Designing a nanobody against a DUF1476 domain-containing protein

The target was a DUF1476 domain-containing protein from Hyphomicrobiales.

Target sequence: MSALKKRARALEDEFAYQQEFMFKAQARRNALLGLWAANTMHRPDGDAYARELAMADVGAPDGAFNRVRADLRSAGVDCPDEELRDRMVVMLKDVARDMRGY

Starting nanobody, numbered sequentially along the chain: QVQLVESGGALVQPGGSLRLSCAASGFSLRLGNLRWYRQAPGKEREWVAGMVPFAPSNSYEDSVKGRFTISRDDARNTVYLQMNSLKPEDTAVYYCNVFRYEDYWGQGTQVTVSS

Modelled complex:
Amino acid sequence: MSALKKRARALEDEFAYQQEFMFKAQARRNALLGLWAANTMHRPDGDAYARELAMADVGAPDGAFNRVRADLRSAGVDCPDEELRDRMVVMLKDVARDMRGY
Amino acid sequence: QVQLVESGGALVQPGGSLRLSCAASGFSLRLGNLRWYRQAPGKEREWVAGMVPFAPSNSYEDSVKGRFTISRDDARNTVYLQMNSLKPEDTAVYYCNVFRYEDYWGQGTQVTVSS
């Protein structure tokens, strides 16, 4: 394998690793969002809710955001879209740090 | 390896106080959903207190509100349950539970409230 082909495969492997990392981070972020939301709504099924939200973005961009927004609204919890987005950003940053090491 | 180890259970008189500890090793509690459960003889295990990541306040079962406080010390990787104004009905084995992407349980610590 030529030096050029070895470098190209290394770049492809790096890209795949970064995509897998980001997919896991987003799923874990959504699970944390679910725990927070279930707690805020006083739902007894918090772990189940978190597991459902972990994969809510598959095939539906903003799936977790939209579901949590709707459920909070139905439960009478006031959480503006901006605040919900800010919470998700903070959670994603913390998850990414946790995945890289404490 | 991942472990949760509870400690602090004891025999105490009614009206007394105890502080339970749950030390985690092999993973960080920082992003964990932290909980205490208890199981009295002949009863089902029941939830007592919870601390959810990023939540503004902790949650408690009605019969312990104002008497029990869940807290954590991230530097020591430990979750606590401060129990004040203890009553005979608080007698139980207390279990630490952490959900952090998956569930972890301790083996429990016995609290007995008796005169």

All structures and effects described here were computed, and none was confirmed by experiment.

According to the structural model, R30L in CDR1 decreased binding to the target. The binder's Arg30 had formed a salt bridge with target Asp94 and a hydrogen bond to its backbone, despite lying near target Arg97. Leucine can supply neither bond, and the variant could not be placed with confidence.

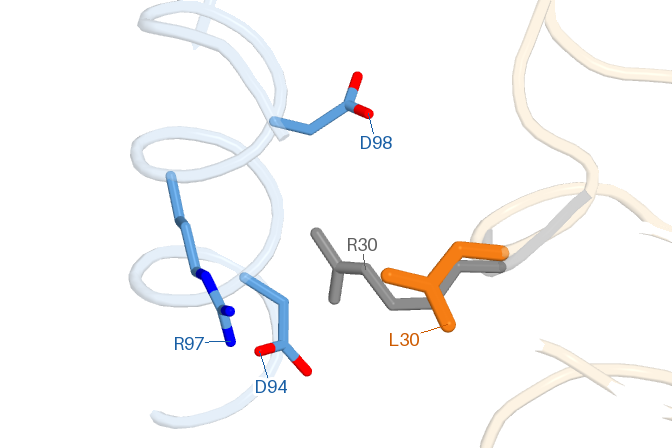
R30L laid onto the template's pose near target Asp94, Arg97 and Asp98, with the old side chain gray, the new one orange and target residues blue. Dashes in these pictures mark polar contacts in a single prediction; the text counts only contacts that most of the models share.

With F27W in place, predicted binding stayed level. Neither aromatic ring at this CDR1 position made steady contact with the target, so the starting design remained the template.

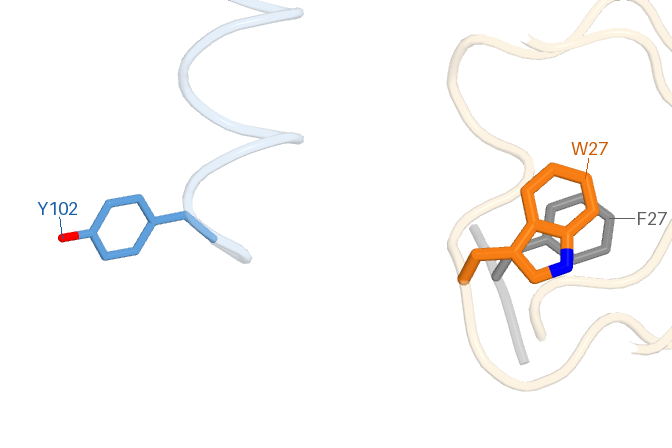
F27W beside target Tyr102.

In comparison to the template, the binder carrying S28G showed essentially no change in predicted affinity. Its Ser28 in CDR1 had no lasting contact to lose, and glycine only grazed target Tyr102.

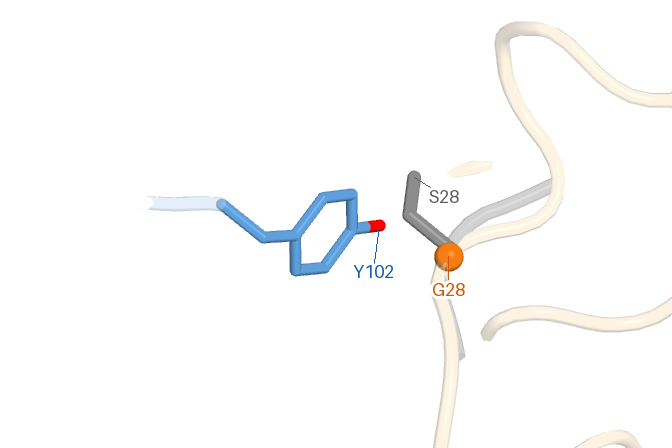
S28G beside target Tyr102.

For the binder carrying L31S, the modelled association was strongly disfavored relative to the template. Leu31 in CDR1 had rested against target Leu32, Asp94, Val95 and Asp98. Serine was probably too small and polar to cover this patch, and no reliable pose emerged.

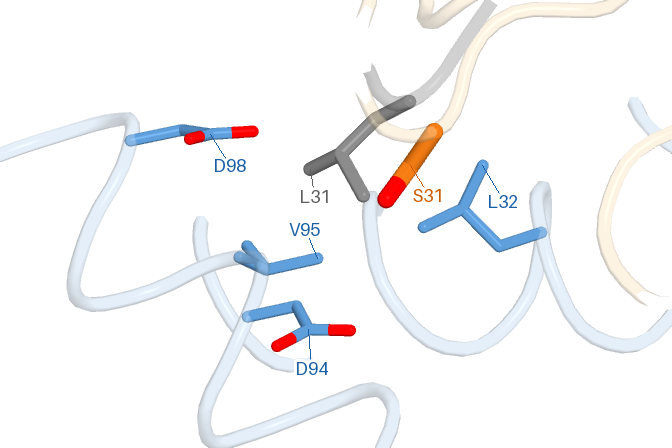
L31S with target Leu32, Asp94, Val95 and Asp98.

According to the model, R100E in CDR3 greatly decreased binding. The binder's Arg100 had formed a salt bridge with target Asp98. Glutamate would set one negative charge against another, a likely reason why the complex could no longer be modelled confidently.

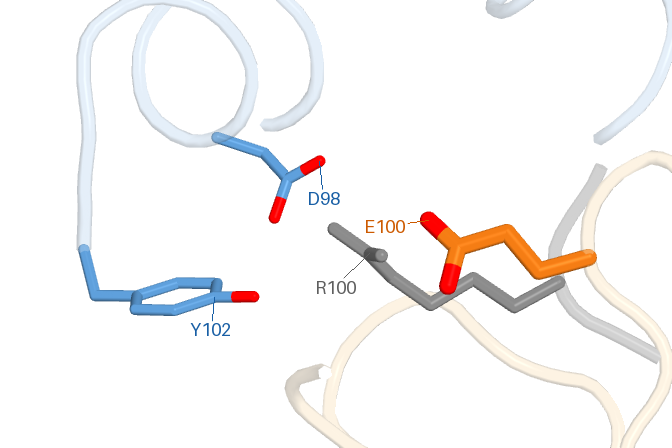
R100E laid onto the template's pose near target Asp98 and Tyr102.

With Y101R in place, predicted binding fell sharply. Tyr101 in CDR3 had lain against target Arg28 and hydrogen-bonded to target Asp98. The edit removed the ring and may have brought a positive charge too near that arginine, although the pose was too uncertain to tell.

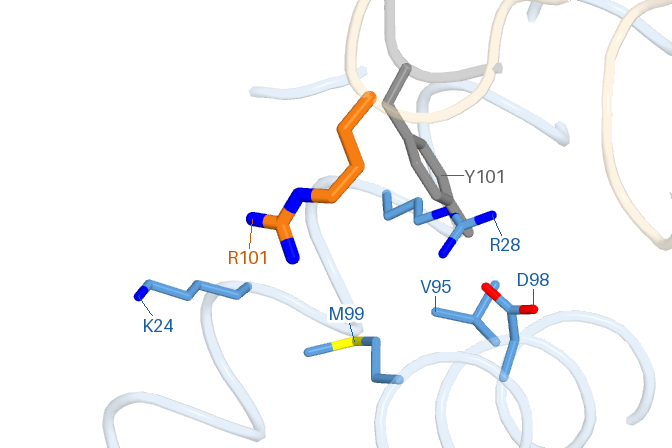
Y101R with target Lys24, Arg28, Val95, Asp98 and Met99.

Compared with the template, the binder carrying P56D showed a gain in predicted affinity. Neither proline nor aspartate at this CDR2 position touched the target steadily, so the contacts did not explain the gain. P56D was carried forward in a new template.

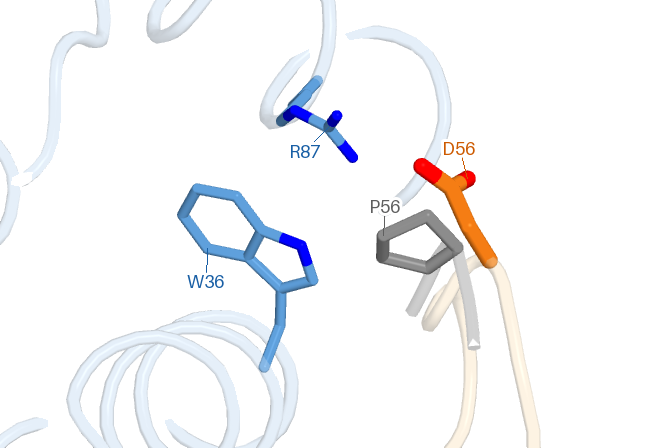
P56D with target Trp36 and Arg87.

For the binder carrying F54Y, the modelled association was strongly favored over the template. Phe54 in CDR2 had met target Leu32, Met91 and Asp94. Tyrosine stayed against Leu32 and Met91, reached target Trp36 and hydrogen-bonded to Asp94, while the binder's Arg30 lost its salt bridge to that aspartate. A ring tipped with a hydroxyl apparently suited this nonpolar patch with its acidic edge. F54Y joined the template.

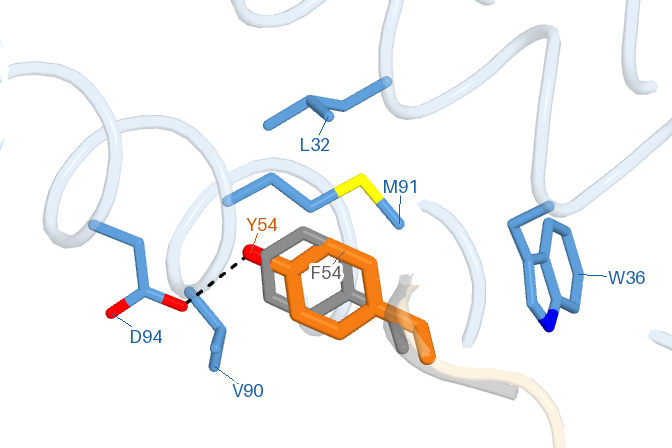
F54Y with target Leu32, Trp36, Val90, Met91 and Asp94.

According to the model, R100I left binding largely unaffected. The CDR3 salt bridge to target Asp98 disappeared and isoleucine found no steady partner, but the binder's Ser28 gained a hydrogen bond to Asp98 and its Tyr101 met target Ala31. The bridge thus seemed dispensable in this template, which pointed to repulsion as the trouble with glutamate. The edit was not kept.

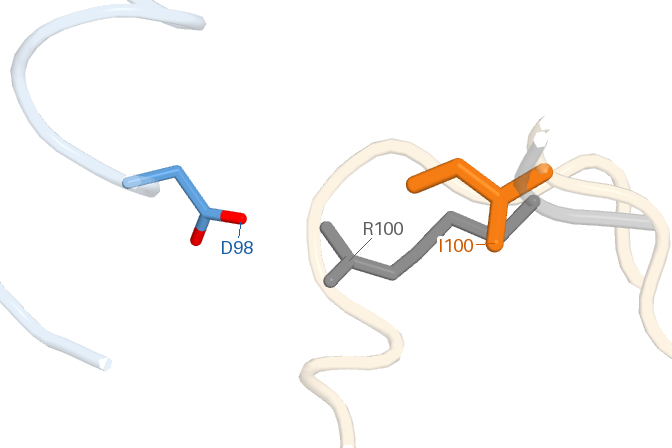
R100I beside target Asp98.

With R35K in place, predicted binding rose. Both arginine and lysine at this CDR1 position formed a salt bridge with target Asp47. Lysine's more compact charged group may have fitted better, though the contacts showed no difference. The template now carried R35K+F54Y+P56D.

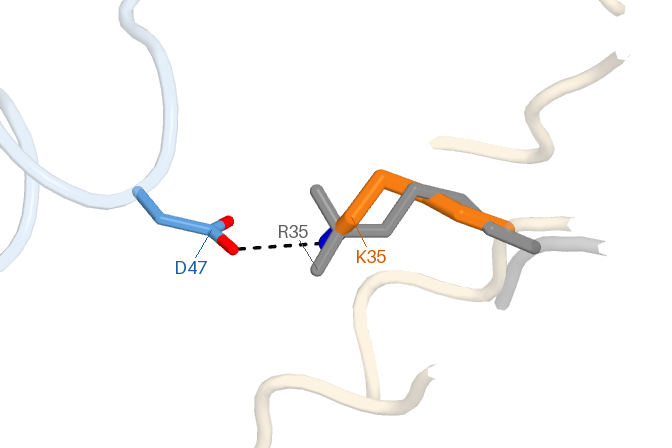
R35K beside target Asp47.

Relative to this template, the binder carrying R30F showed a large loss of predicted affinity. Its Arg30 had by now only brushed target Asp98 and Tyr102, yet with phenylalanine the nanobody adopted a different pose, with the ring against target Asp47 and Arg51. Together with R30L, this suggested that a hydrophobic residue here unsettled the original binding mode.

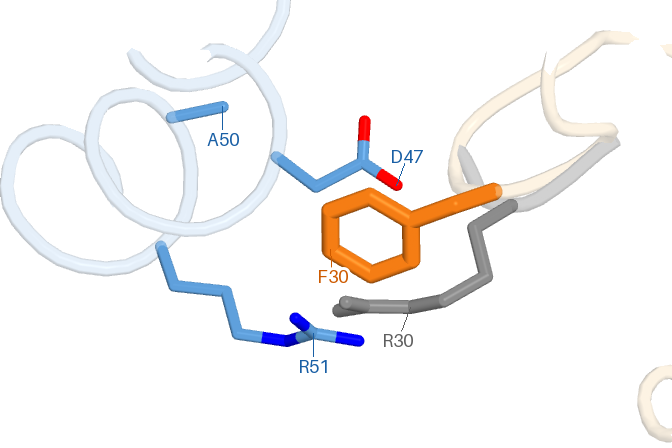
R30F, with the old binder laid onto the new pose, near target Asp47, Ala50 and Arg51.

For the binder carrying S28A, the modelled association was on par with the template. Alanine, like serine, stayed clear of the target. A new salt bridge between the binder's Arg30 and target Asp98 brought no evident benefit, and serine was retained.

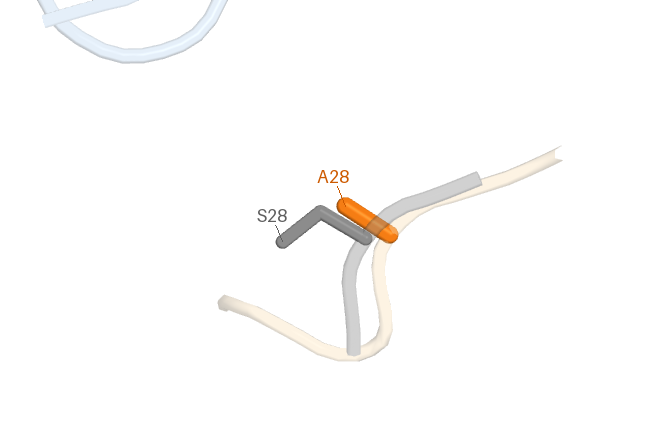
S28A, with no target residue close enough to be drawn.

According to the model, K35H decreased binding. The salt bridge from the binder's Lys35 to target Asp47 gave way to a marginal contact. Histidine is shorter and mostly uncharged at neutral pH, which probably made it a poorer partner than lysine or arginine.

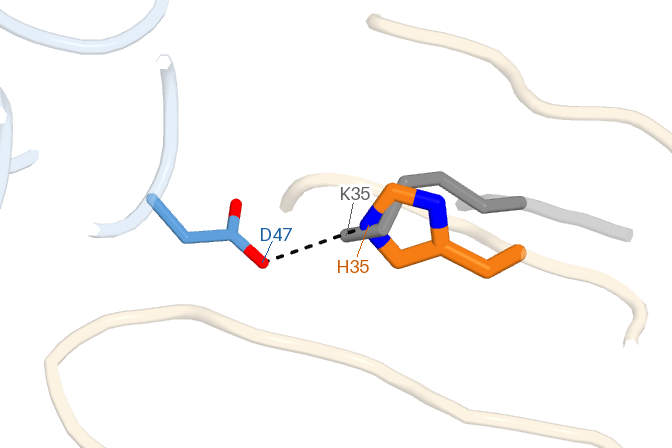
K35H beside target Asp47.

With Y54L in place, predicted binding fell. Leucine kept the contact with target Leu32 but lost Trp36, Met91 and the hydrogen bond to Asp94. Elsewhere, the binder's Arg30 regained its salt bridge with Asp94, its Ala55 and Ser57 engaged target Asn39, and its Pro53 left target Leu35. This rearrangement evidently did not make up for the missing ring and hydroxyl.

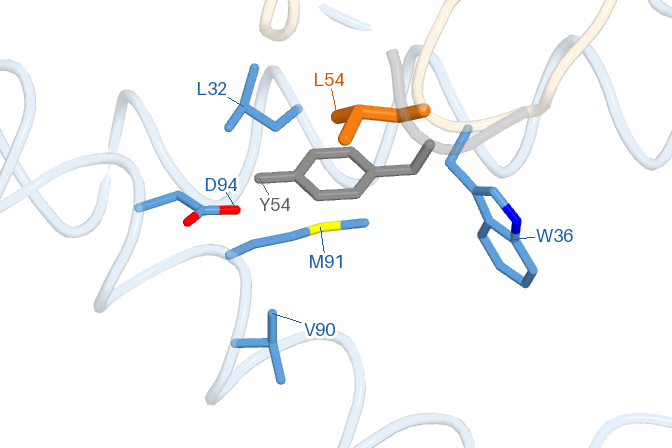
Y54L with target Leu32, Trp36, Val90, Met91 and Asp94.

In comparison to the template, the binder carrying F99D showed a loss of predicted affinity. Phe99 in CDR3 had covered target Leu35, Asp47, Ala50 and Arg51, whereas aspartate only skimmed target Arg28. The binder's Tyr54 also lost contact with target Trp36. Its Ser57 and Tyr101 gained hydrogen bonds to target Asn39 and Asp98, respectively, and its Asp103 no longer lay near Asp47, but the lost packing seemed to matter more.

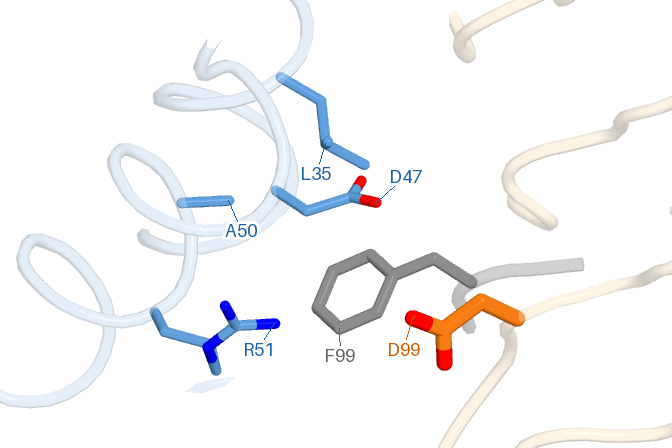
F99D with target Leu35, Asp47, Ala50 and Arg51.

For the binder carrying R100L, the modelled association was about as favorable as for the template. Like isoleucine, leucine gave up the salt bridge with target Asp98 and made no steady contact, while the binder's Tyr101 reached target Ala31. Its Arg30 also came near the like charge of target Arg97. A neutral residue was again tolerated, but Arg100 stayed in the template.

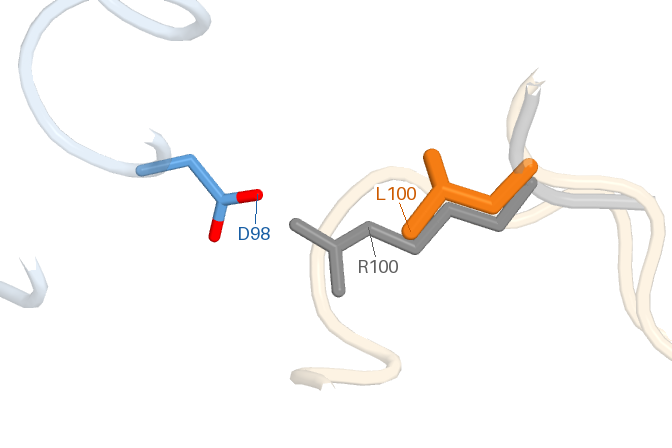
R100L beside target Asp98.

According to the model, Y54H decreased binding. Histidine preserved the hydrogen bond to target Asp94 and lay against that residue and Met91, but no longer reached target Leu32 or Trp36. The hydrogen bond alone therefore appeared insufficient without tyrosine's larger, less polar ring.

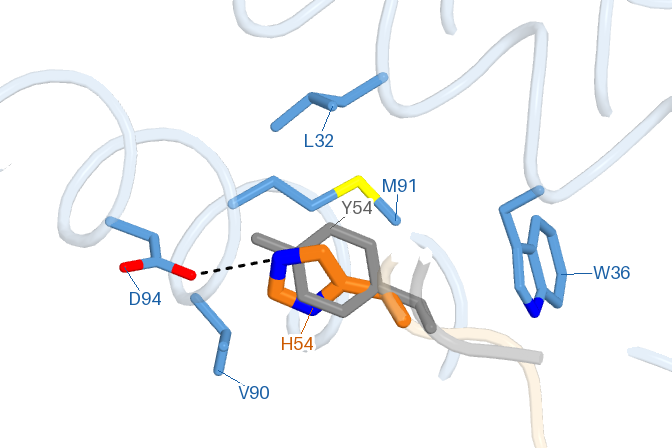
Y54H with target Leu32, Trp36, Val90, Met91 and Asp94.

With L31Y in place, predicted binding stayed level. Tyrosine kept leucine's contacts with target Leu32, Asp94 and Asp98 and lost Val95, while the binder's Tyr101 gained contact with Leu32. Set beside L31S, this suggested that the site needed hydrophobic bulk more than one exact shape. Leucine was retained.

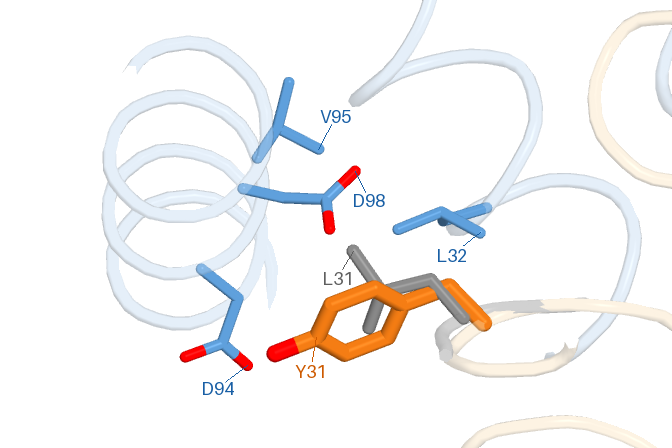
L31Y with target Leu32, Asp94, Val95 and Asp98.

Compared with the template, the binder carrying N33F showed a large loss of predicted affinity. Asn33 in CDR1 had touched target Leu35 and hydrogen-bonded to target Asp47. Phenylalanine contacted both but could not form the bond, and the binder's Tyr54 lost target Trp36. The ring probably crowded the site and shielded the aspartate without offering it a polar partner.

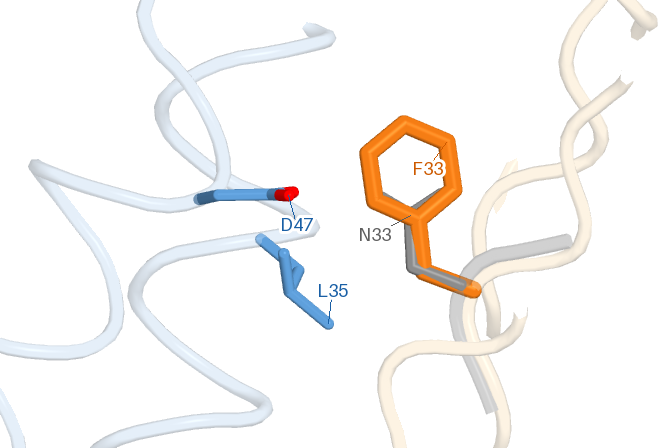
N33F with target Leu35 and Asp47.

The best design overall carried R35K+F54Y+P56D. It had a confidently modelled interface and was predicted to bind far better than the starting nanobody.

Final sequence: QVQLVESGGALVQPGGSLRLSCAASGFSLRLGNLKWYRQAPGKEREWVAGMVPYADSNSYEDSVKGRFTISRDDARNTVYLQMNSLKPEDTAVYYCNVFRYEDYWGQGTQVTVSS

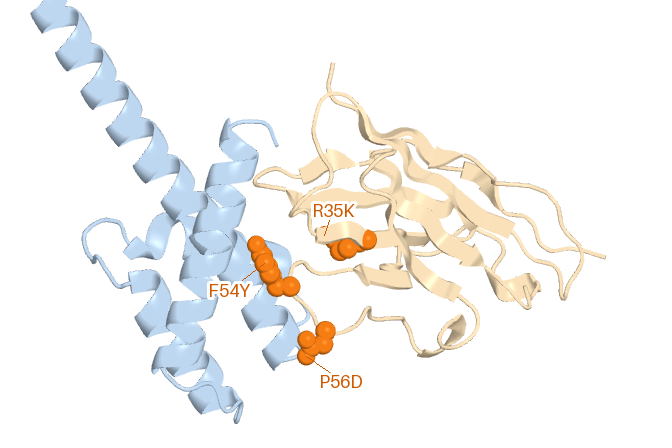
The whole final complex, with the target pale blue, the binder pale orange and the side chains that differ from the start as orange spheres.

The predictions favored a binder that covered the nonpolar surface of the target's helices and offered polar partners to the aspartates around it. Binder position 54 did best with tyrosine, which spanned target Leu32, Trp36 and Met91 and hydrogen-bonded to Asp94. Position 31 needed a bulky hydrophobic residue, leucine or tyrosine, against target Leu32. The binder's Phe99, Val52 and Pro53 covered target Leu35, although the latter two were never varied, and its Tyr101 lay along target Arg28. Target Asp47 was best served by a small hydrogen-bonding residue, asparagine, at binder position 33 and a positive charge, preferably lysine, at 35. Aspartate was favored over proline at 56 for reasons that remained unclear.

Binder positions 27 and 28 tolerated the edits tried, and position 100 accepted arginine or a neutral aliphatic residue. The models disfavored hydrophobic residues at 30, serine at 31, a bulky ring at 33, histidine at 35, smaller side chains at 54, acidic residues at 99 or 100, and arginine in place of Tyr101.